A phenylalanine, followed only by an arginine and the C-terminal leucine, marked the site on this target, the PTS family porter, phosphocarrier protein HPR, from Bacteroidota. Beside it lay a largely hydrophobic loop and a helix bearing charged side chains.

Target sequence: MIPYATSNDIARCKRVIERQLRKHSIVVDSKELDKLTIEIMDLAYAKGGSYSDKTIEQFAKVYIANFRL

Starting nanobody (VHH), numbered sequentially along the chain: DVQLVESGGGLVQPGGSLRLSCAASGFTSSDGAMGWFRQAPGKEREFIGAISLSRNIIYYAISERGRFTISRDNSKNTLYLQMNSLRPEDTAVYYCAARELANVDIEDPRRYSYWGQGTLVTVSS

The two are predicted to dock like this:
């Protein structure tokens, strides 16, 4: 659930997340990237209180670290 | 019984390409991962990359430079490694491996319970 998220928010957050995945050598297809975007935005809002680029980047890194550790 | 069987290794010229295959049988974990490792003489086993089976998320070693592509064919339970622009330093035995849980330490060979016999790739002019 991503309260108050606009389509522009989703597109922007997707770009931030895609950049983080690329930095960490993780490849996902388009459908999986869409799912990950919503999942990370939900976490970022629930625990970080916003969809800002900084907050999204923070929670994307946490998501990636759990898959890499 | 879980079996992993690699194929596709051989002798190739520098700059060439090879596609390795790993046929899996008896492995049914949907929360697991399959991956590729390699071992050159006198070196430790090196992680190349892995794919999560539930979400098809592909993880490559940080040192990987985009010459290798991992994919799988669910209908045939087969994992592939496409290797392009091969160099002499890519000469190694390439291993397919599988693990039942893909939750942490995807690069750690000790987390993989099932291993193939390996297939030799030699890159030489």
């Amino acid at each position: 659930m991503i309260p108050y998220a606009t389509s522009n928010d989703i597109a922007r957050c997707k770009r931030v997340i895609e950049r983080q995945l690329r930095k960490h050598s993780i490849v996902v297809d388009s459908k999986e990237l869409d799912k990950l975007t919503i999942e990370i935005m939900d976490l970022a809002y629930a625990k970080g209180g916003s969809y800002s680029d900084k907050t999204i980047e923070q929670f994307a890194k946490v998501y990636i670290a759990n898959f890499r550790l | 019984d879980v079996q992993l069987v690699e194929s596709g290794g051989g002798l190739v010229q520098p700059g060439g390409s090879l596609r390795l295959s790993c046929a899996a049988s008896g492995f049914t974990s949907s929360d697991g991962a399959m991956g590729w490792f390699r071992q050159a003489p006198g070196k430790e086993r090196e992680f190349i990359g892995a794919i999560s089976l539930s979400r098809n998320i592909i993880y490559y070693a940080i040192s990987e430079r985009g010459r290798f592509t991992i994919s799988r064919d669910n209908s045939k339970n087969t994992l592939y490694l496409q290797m392009n622009s091969l160099r002499p330093e890519d000469t190694a035995v390439y291993y397919c491996a599988a693990r039942e849980l893909a939750n942490v330490d995807i690069e750690d060979p000790r987390r993989y319970s099932y291993w193939g016999q390996g297939t030799l790739v030699t890159v030489s002019s």

All structures and binding outcomes described here came from prediction, not from measurement.

The starting binder made most of its contacts through CDR2 and the adjoining framework. Its I58 and Y60 formed main-chain hydrogen bonds with target V27 and S25, while its I57 and Y59 lay against target F67. Salt bridges joined binder R55 to target E32 and E39, and binder E107 to target R68. Each mutant was compared with the parent, the best design at that point.

I106A shortened a CDR3 isoleucine that only grazed target F67 and R68. Computed binding was about the same, and the parent stayed. The alanine had no lasting target contact, and binder R55 came against target L36. The isoleucine side chain probably contributed little in this background.

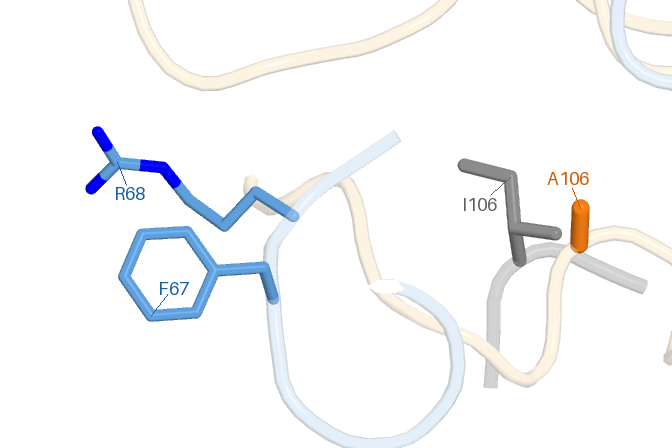
I106A near target F67 and R68, with the old side chain gray, the new one orange and target residues blue. These views use one predicted model apiece and draw its polar contacts as dashes; some don't hold up in repeat predictions, and the text doesn't count them.

Y59N replaced the CDR2 tyrosine that rested on target I26 and F67. The calculation had no real preference, so the tyrosine remained. The asparagine lay against target R68 and hydrogen-bonded to it, while binder R55 gained a hydrogen bond to target Y63. New polar contacts may have offset the lost hydrophobic ones.

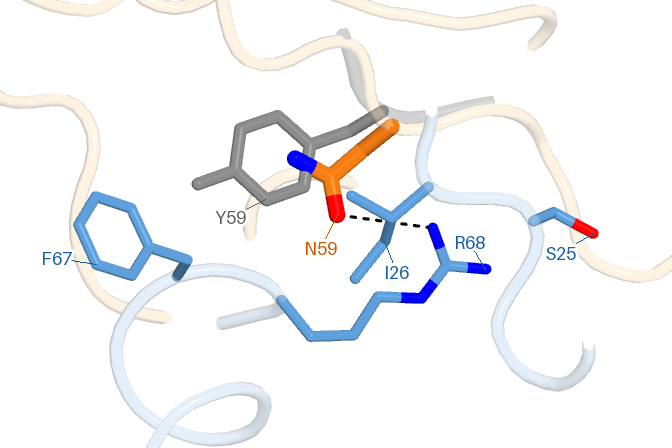
Y59N with target S25, I26, F67 and R68.

Y59V exchanged the same ring, on target I26 and F67, for a small branched side chain. It was predicted to improve binding and became the parent. The valine kept the I26 contact, while binder R55 reached target L36 and binder V104 reached target N66. Given the result with asparagine, the position seemed to suit a residue both compact and nonpolar.

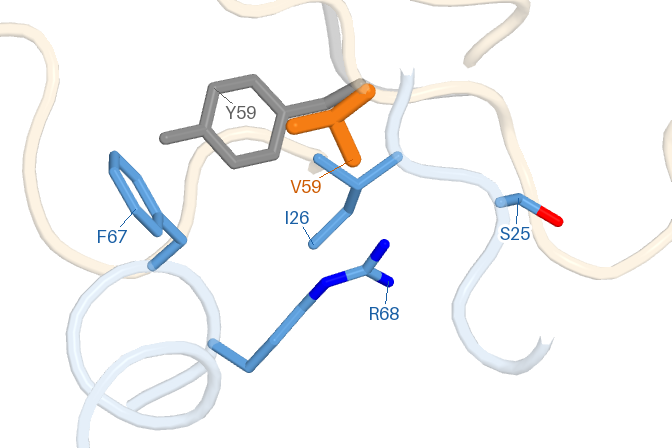
Y59V with target S25, I26, F67 and R68.

N103D put a negative charge on a CDR3 residue that brushed target N66 and F67. Predicted binding hardly moved, and the substitution was not kept. The aspartate remained at the fringe, near target F67, R68 and L69, which may explain the indifference. Binder S52 and I57 gained contacts with target L69 and F67, respectively, and binder R55 left target L36.

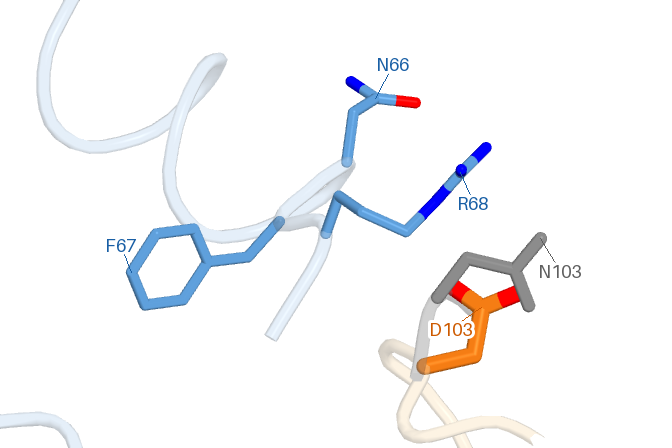
N103D near target N66, F67 and R68.

S52K/A102V changed a CDR2 serine with no stable target contact and a CDR3 alanine that skimmed target F67. The pair was favored by the calculation and carried forward. K52 hydrogen-bonded to the backbone of target F67, whereas V102 held no regular contact. Binder I57, V59 and Y60 gained packing against target F67, R68 and S25, respectively, although the L36 and N66 contacts lapsed. A lysine suits the exposed carbonyls at a helix end, but neither substitution was tested alone.

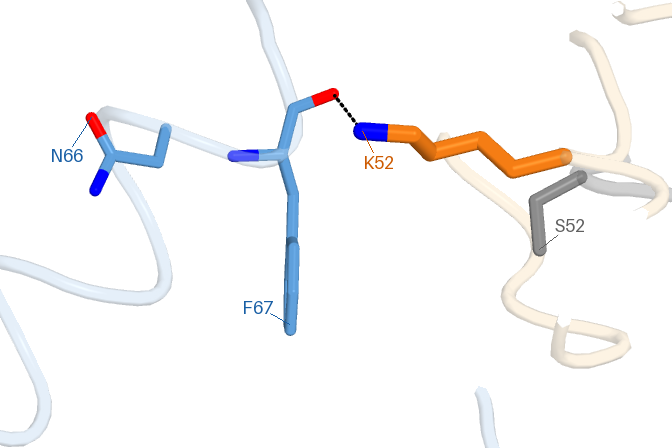
S52K beside target N66 and F67.

R55S removed the CDR2 arginine that bridged to target E32 and E39 while lying against the like-charged K35. Computed binding went down sharply, and the mutant was dropped. It could not be placed reliably on the target. Serine presumably lacked both the reach and the charge to engage the glutamates.

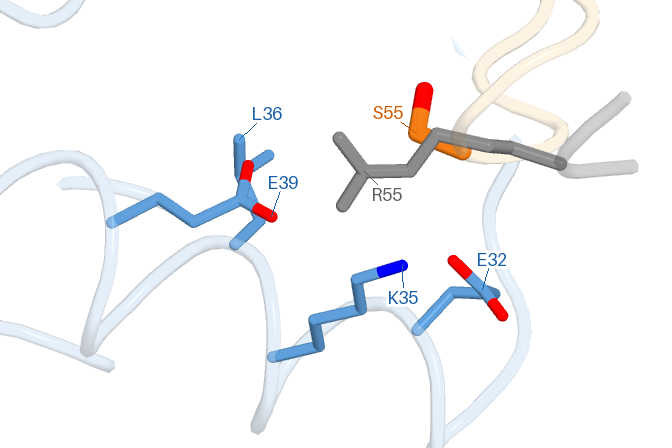
R55S with target E32, K35, L36 and E39.

V59Y restored the original tyrosine where valine now touched target I26, F67 and R68. The reversion was strongly disfavored by the calculation, and valine stayed. The ring met the same residues, but binder K52 lost its hydrogen bond to target F67, and binder I62 and I106 lost contacts with target R68. New contacts with target D29 and L69 did not compensate. The bulkier ring probably displaced its neighbors from the target's C-terminal end.

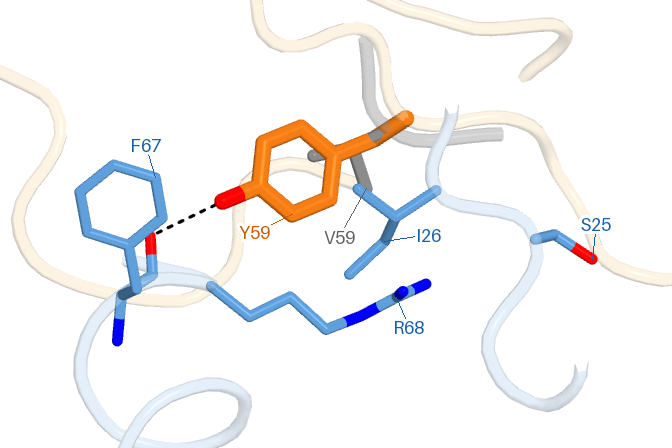
V59Y with target S25, I26, F67 and R68.

R55H put an imidazole in place of the arginine paired with target E32 and E39. It was predicted to impair binding severely and was set aside. No dependable bound arrangement emerged. Histidine, shorter and mostly uncharged at neutral pH, was probably unable to maintain the salt bridges.

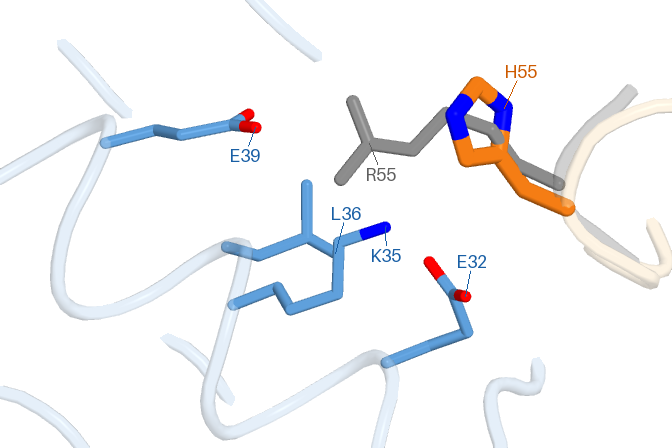
R55H with target E32, K35, L36 and E39.

I58T/I106D made two isoleucines polar: I58 in CDR2, which shared a main-chain hydrogen bond with target V27, and I106 in CDR3, which now had both a main-chain bond and packing with target R68. The pair was computed to be highly unfavorable and was discarded. Its position on the target was uncertain. Losing nonpolar cover beside the backbone bonds may have mattered, though the two effects could not be separated.

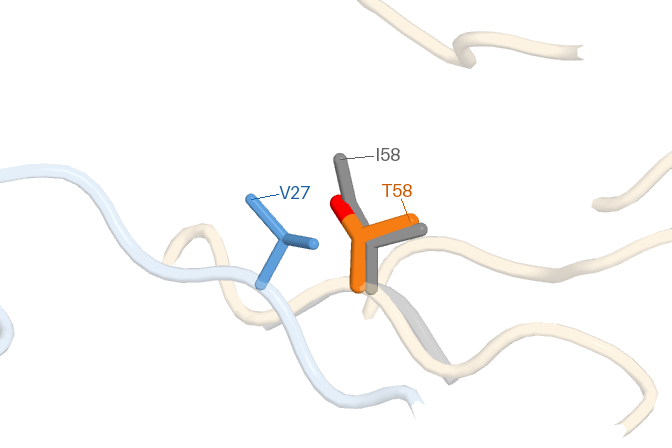
I58T beside target V27.

I58M/E107G altered the same backbone partner of target V27 and removed the CDR3 glutamate paired with target R68. Computed binding went down, so the parent stood. The methionine preserved the main-chain bond and added packing against V27, but the glycine made no persistent contact. Loss of the salt bridge was a plausible cause, though no single substitution tested it.

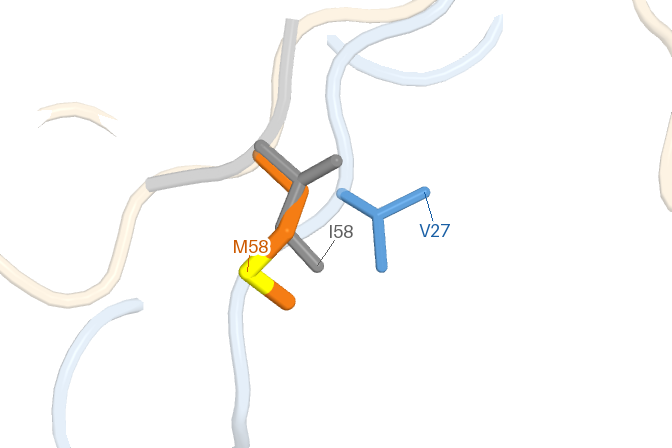
I58M beside target V27.

R55Y placed a large aromatic residue where arginine had spanned target E32 and E39. The calculation heavily disfavored it, and arginine was retained. The model found no trustworthy placement. Taken with serine and histidine, this suggested that neither bulk nor hydrogen bonding could stand in for a long, positively charged side chain.

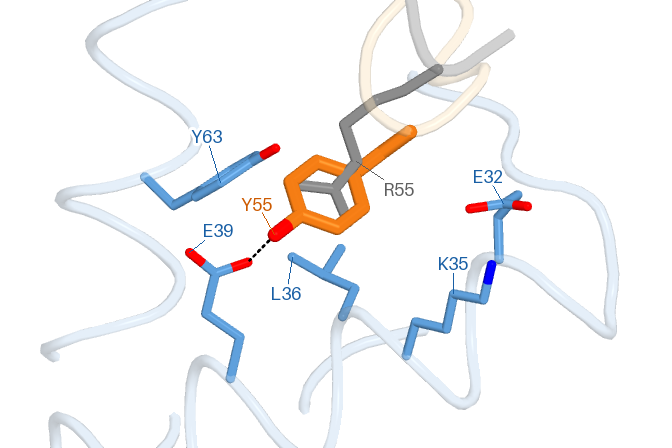
R55Y with target E32, K35, L36, E39 and Y63.

S54R lengthened a CDR2 serine that had no sustained contact with the target. Computed binding went up, and this mutant became the parent. The arginine had no sustained contact either; binder I58 gained packing against target V27, and binder V59 left target F67. These contacts did not explain the gain, although longer-range attraction to the target's acidic residues was possible.

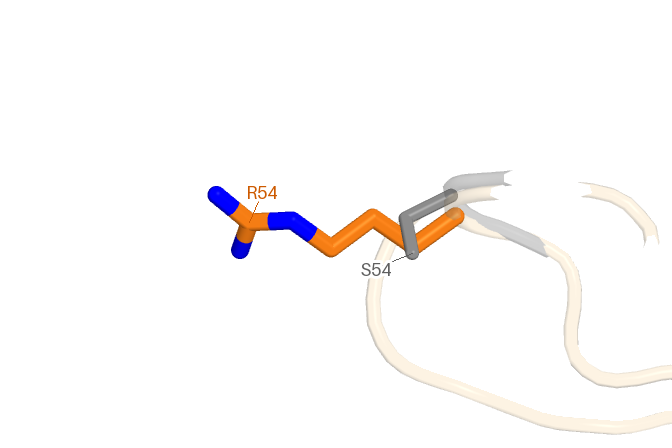
S54R, with no target residue near enough to draw.

K52N/N103R replaced the CDR2 lysine, then bonded to the backbone of target N66 and F67, and the CDR3 asparagine at the edge of target L69. The combination was predicted to impair binding and was not adopted. N52 bonded only to F67, and R103 merely brushed N66 and L69. Binder R99 gained a bond to the L69 backbone, while binder I58 lost its packing with target V27. A shorter, neutral residue at 52 may have served the helix end less well, but R103 could also have contributed.

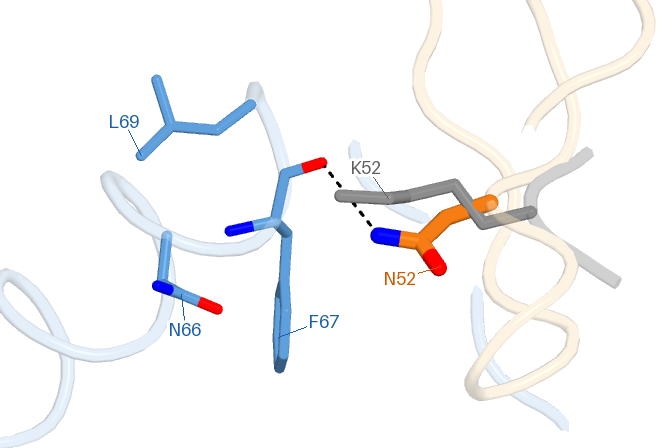
K52N with target N66, F67 and L69.

K52I/V59Y removed the same lysine from the backbone of target N66 and F67 and enlarged the valine lying on target R68. Computed binding fell steeply, leaving the parent in place. No reliable complex was obtained. Isoleucine has no side-chain hydrogen-bond donor, but V59Y alone had already been very unfavorable, so the cost of K52I remained unknown.

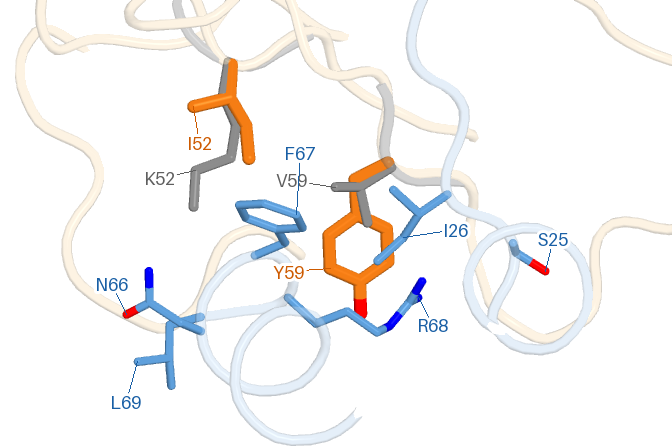
K52I/V59Y laid onto the parent's pose, with target S25, I26, N66, F67, R68 and L69.

I57V/I106L trimmed the CDR2 isoleucine seated against target V28, E32 and F67 and moved the branch point of the CDR3 isoleucine on target R68. The calculation strongly disfavored the pair, and both isoleucines stayed. V57 retained V28 and F67 but lost E32, while L106 only skirted target F67, R68 and L69. Exact shape seemed to matter at one or both positions, since both remained hydrophobic.

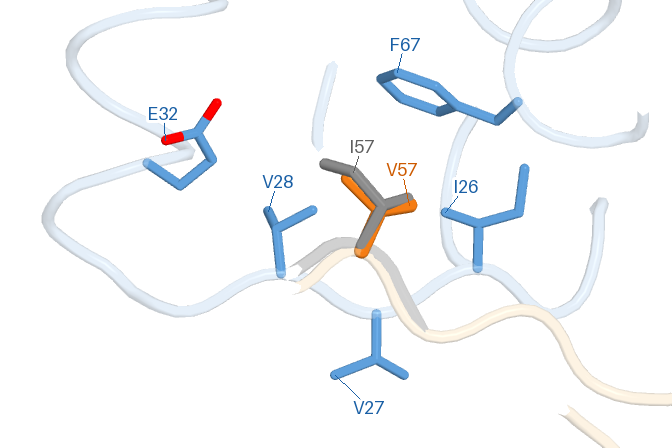
I57V with target I26, V27, V28, E32 and F67.

R99M neutralized a CDR3 arginine that had no consistent target contact in this parent. It was computed to be very unfavorable and was rejected. The methionine made no consistent contact either, so direct contacts offered no explanation. The arginine might have supported the loop's shape or attracted the target's C-terminal carboxylate.

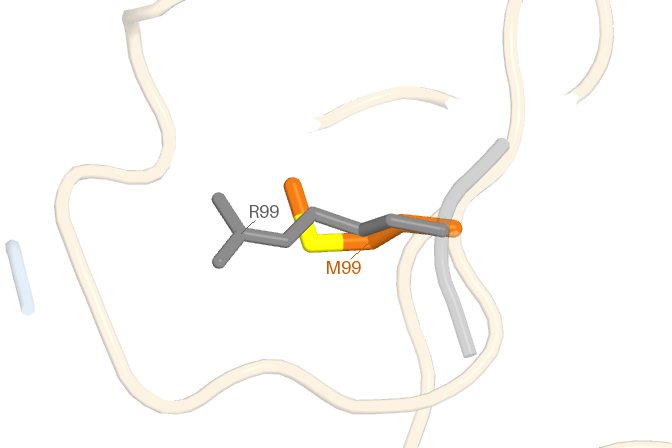
R99M, with no target residue near enough to draw.

V102L extended a CDR3 valine that lightly touched target L69. The substitution was predicted to improve binding and passed into the parent. The leucine itself had no stable target contact, but binder R99 now hydrogen-bonded to the L69 backbone and binder V59 regained target I26, while binder Y60 lost packing with target S25. The benefit was probably indirect, perhaps through a shift in CDR3.

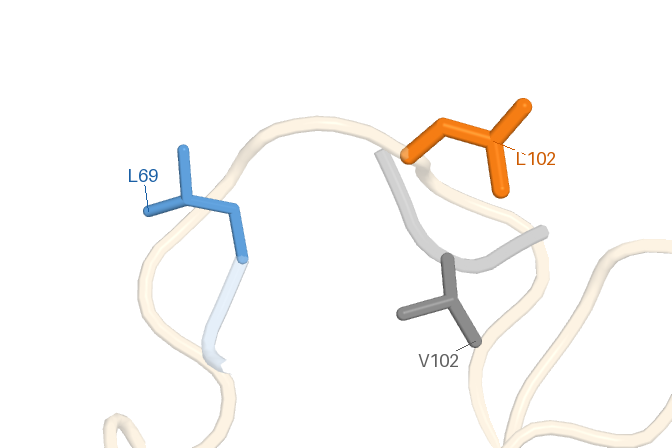
V102L near target L69.

V59Y was then made in this new background, where the valine sat against target I26 and R68. Computed binding dropped markedly, and valine was kept. The tyrosine touched both residues and target F67 as well, but binder I62 and I106 lost their packing with R68, and binder R99 lost its bond to target L69. As before, the ring appeared to fit at its neighbors' expense.

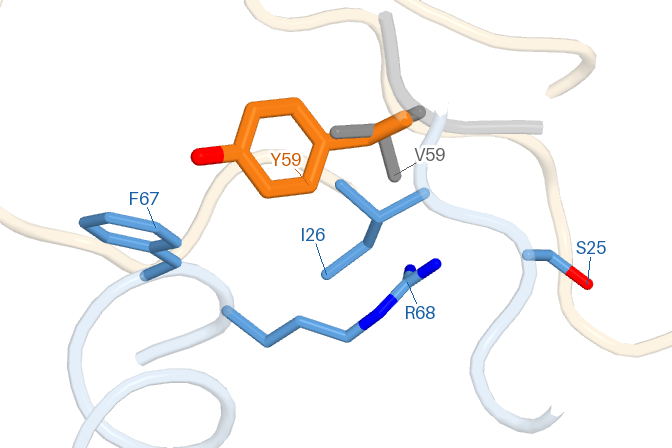
V59Y with target S25, I26, F67 and R68.

R99D reversed the charge of the CDR3 arginine now bonded to the backbone of target L69. It was predicted to impair binding greatly and was not retained. The aspartate found no steady partner. Binder K52 and I106 lost hydrogen bonds to target L69 and R68, and binder V59 left target I26, although binder Y60, V104 and D105 gained contacts. Together with the methionine result, this suggested a need for arginine's charge or hydrogen-bond donors here.

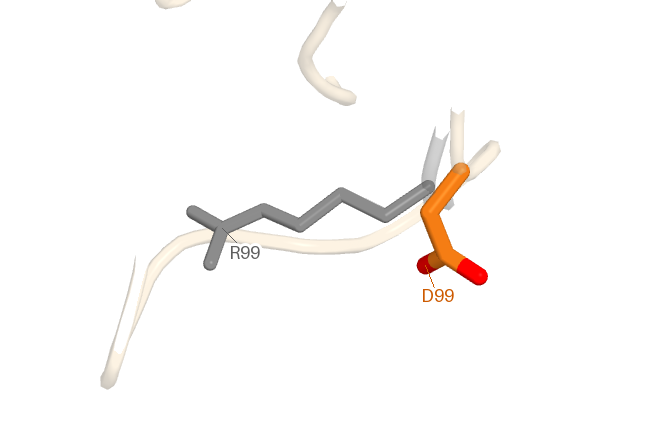
R99D, with the parent laid onto the mutant's pose and no target residue near enough to draw.

The best design overall was the V102L mutant, which differed from the start by S52K/S54R/Y59V/A102L. Its computed binding was far better than that of the starting nanobody, and its interface was predicted with confidence.

Final sequence: DVQLVESGGGLVQPGGSLRLSCAASGFTSSDGAMGWFRQAPGKEREFIGAIKLRRNIIVYAISERGRFTISRDNSKNTLYLQMNSLRPEDTAVYYCAARELLNVDIEDPRRYSYWGQGTLVTVSS

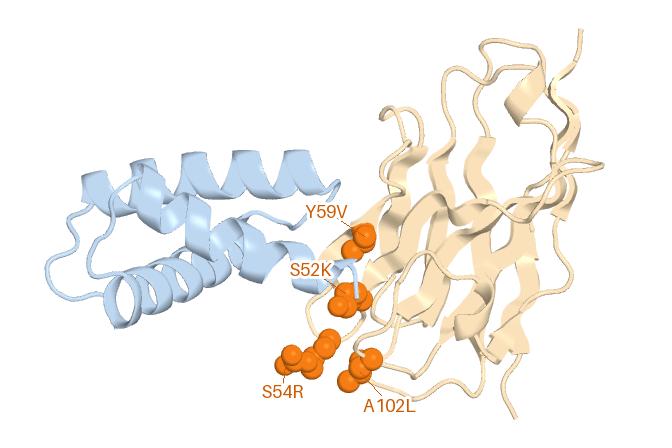
The whole final complex, with the target pale blue, the binder pale orange and side chains that differ from the start as orange spheres.

The predictions favored a binder that engaged three parts of this target. At the charged helix, target E32 and E39 called for a long, positive side chain, supplied by binder R55. Along the loop, binder I58 and Y60 paired with the backbone of target V27 and S25, while aliphatic I57 covered target V28 and F67 and compact V59 touched target I26 and R68. At the C-terminal end, binder K52 and R99 offered positively charged hydrogen-bond donors to the target backbone, and binder I62, I106 and E107 surrounded target R68 with nonpolar packing and a salt bridge. Arginine at binder position 54 and leucine at 102 were also favored, apparently without direct contact.

The calculation disfavored serine, histidine or tyrosine at binder position 55, methionine or aspartate at 99, and a return to tyrosine at 59. Paired substitutions that disturbed binder K52, I57, I58, I106 or E107 were also disfavored, even a conservative pair, although their individual costs were not resolved.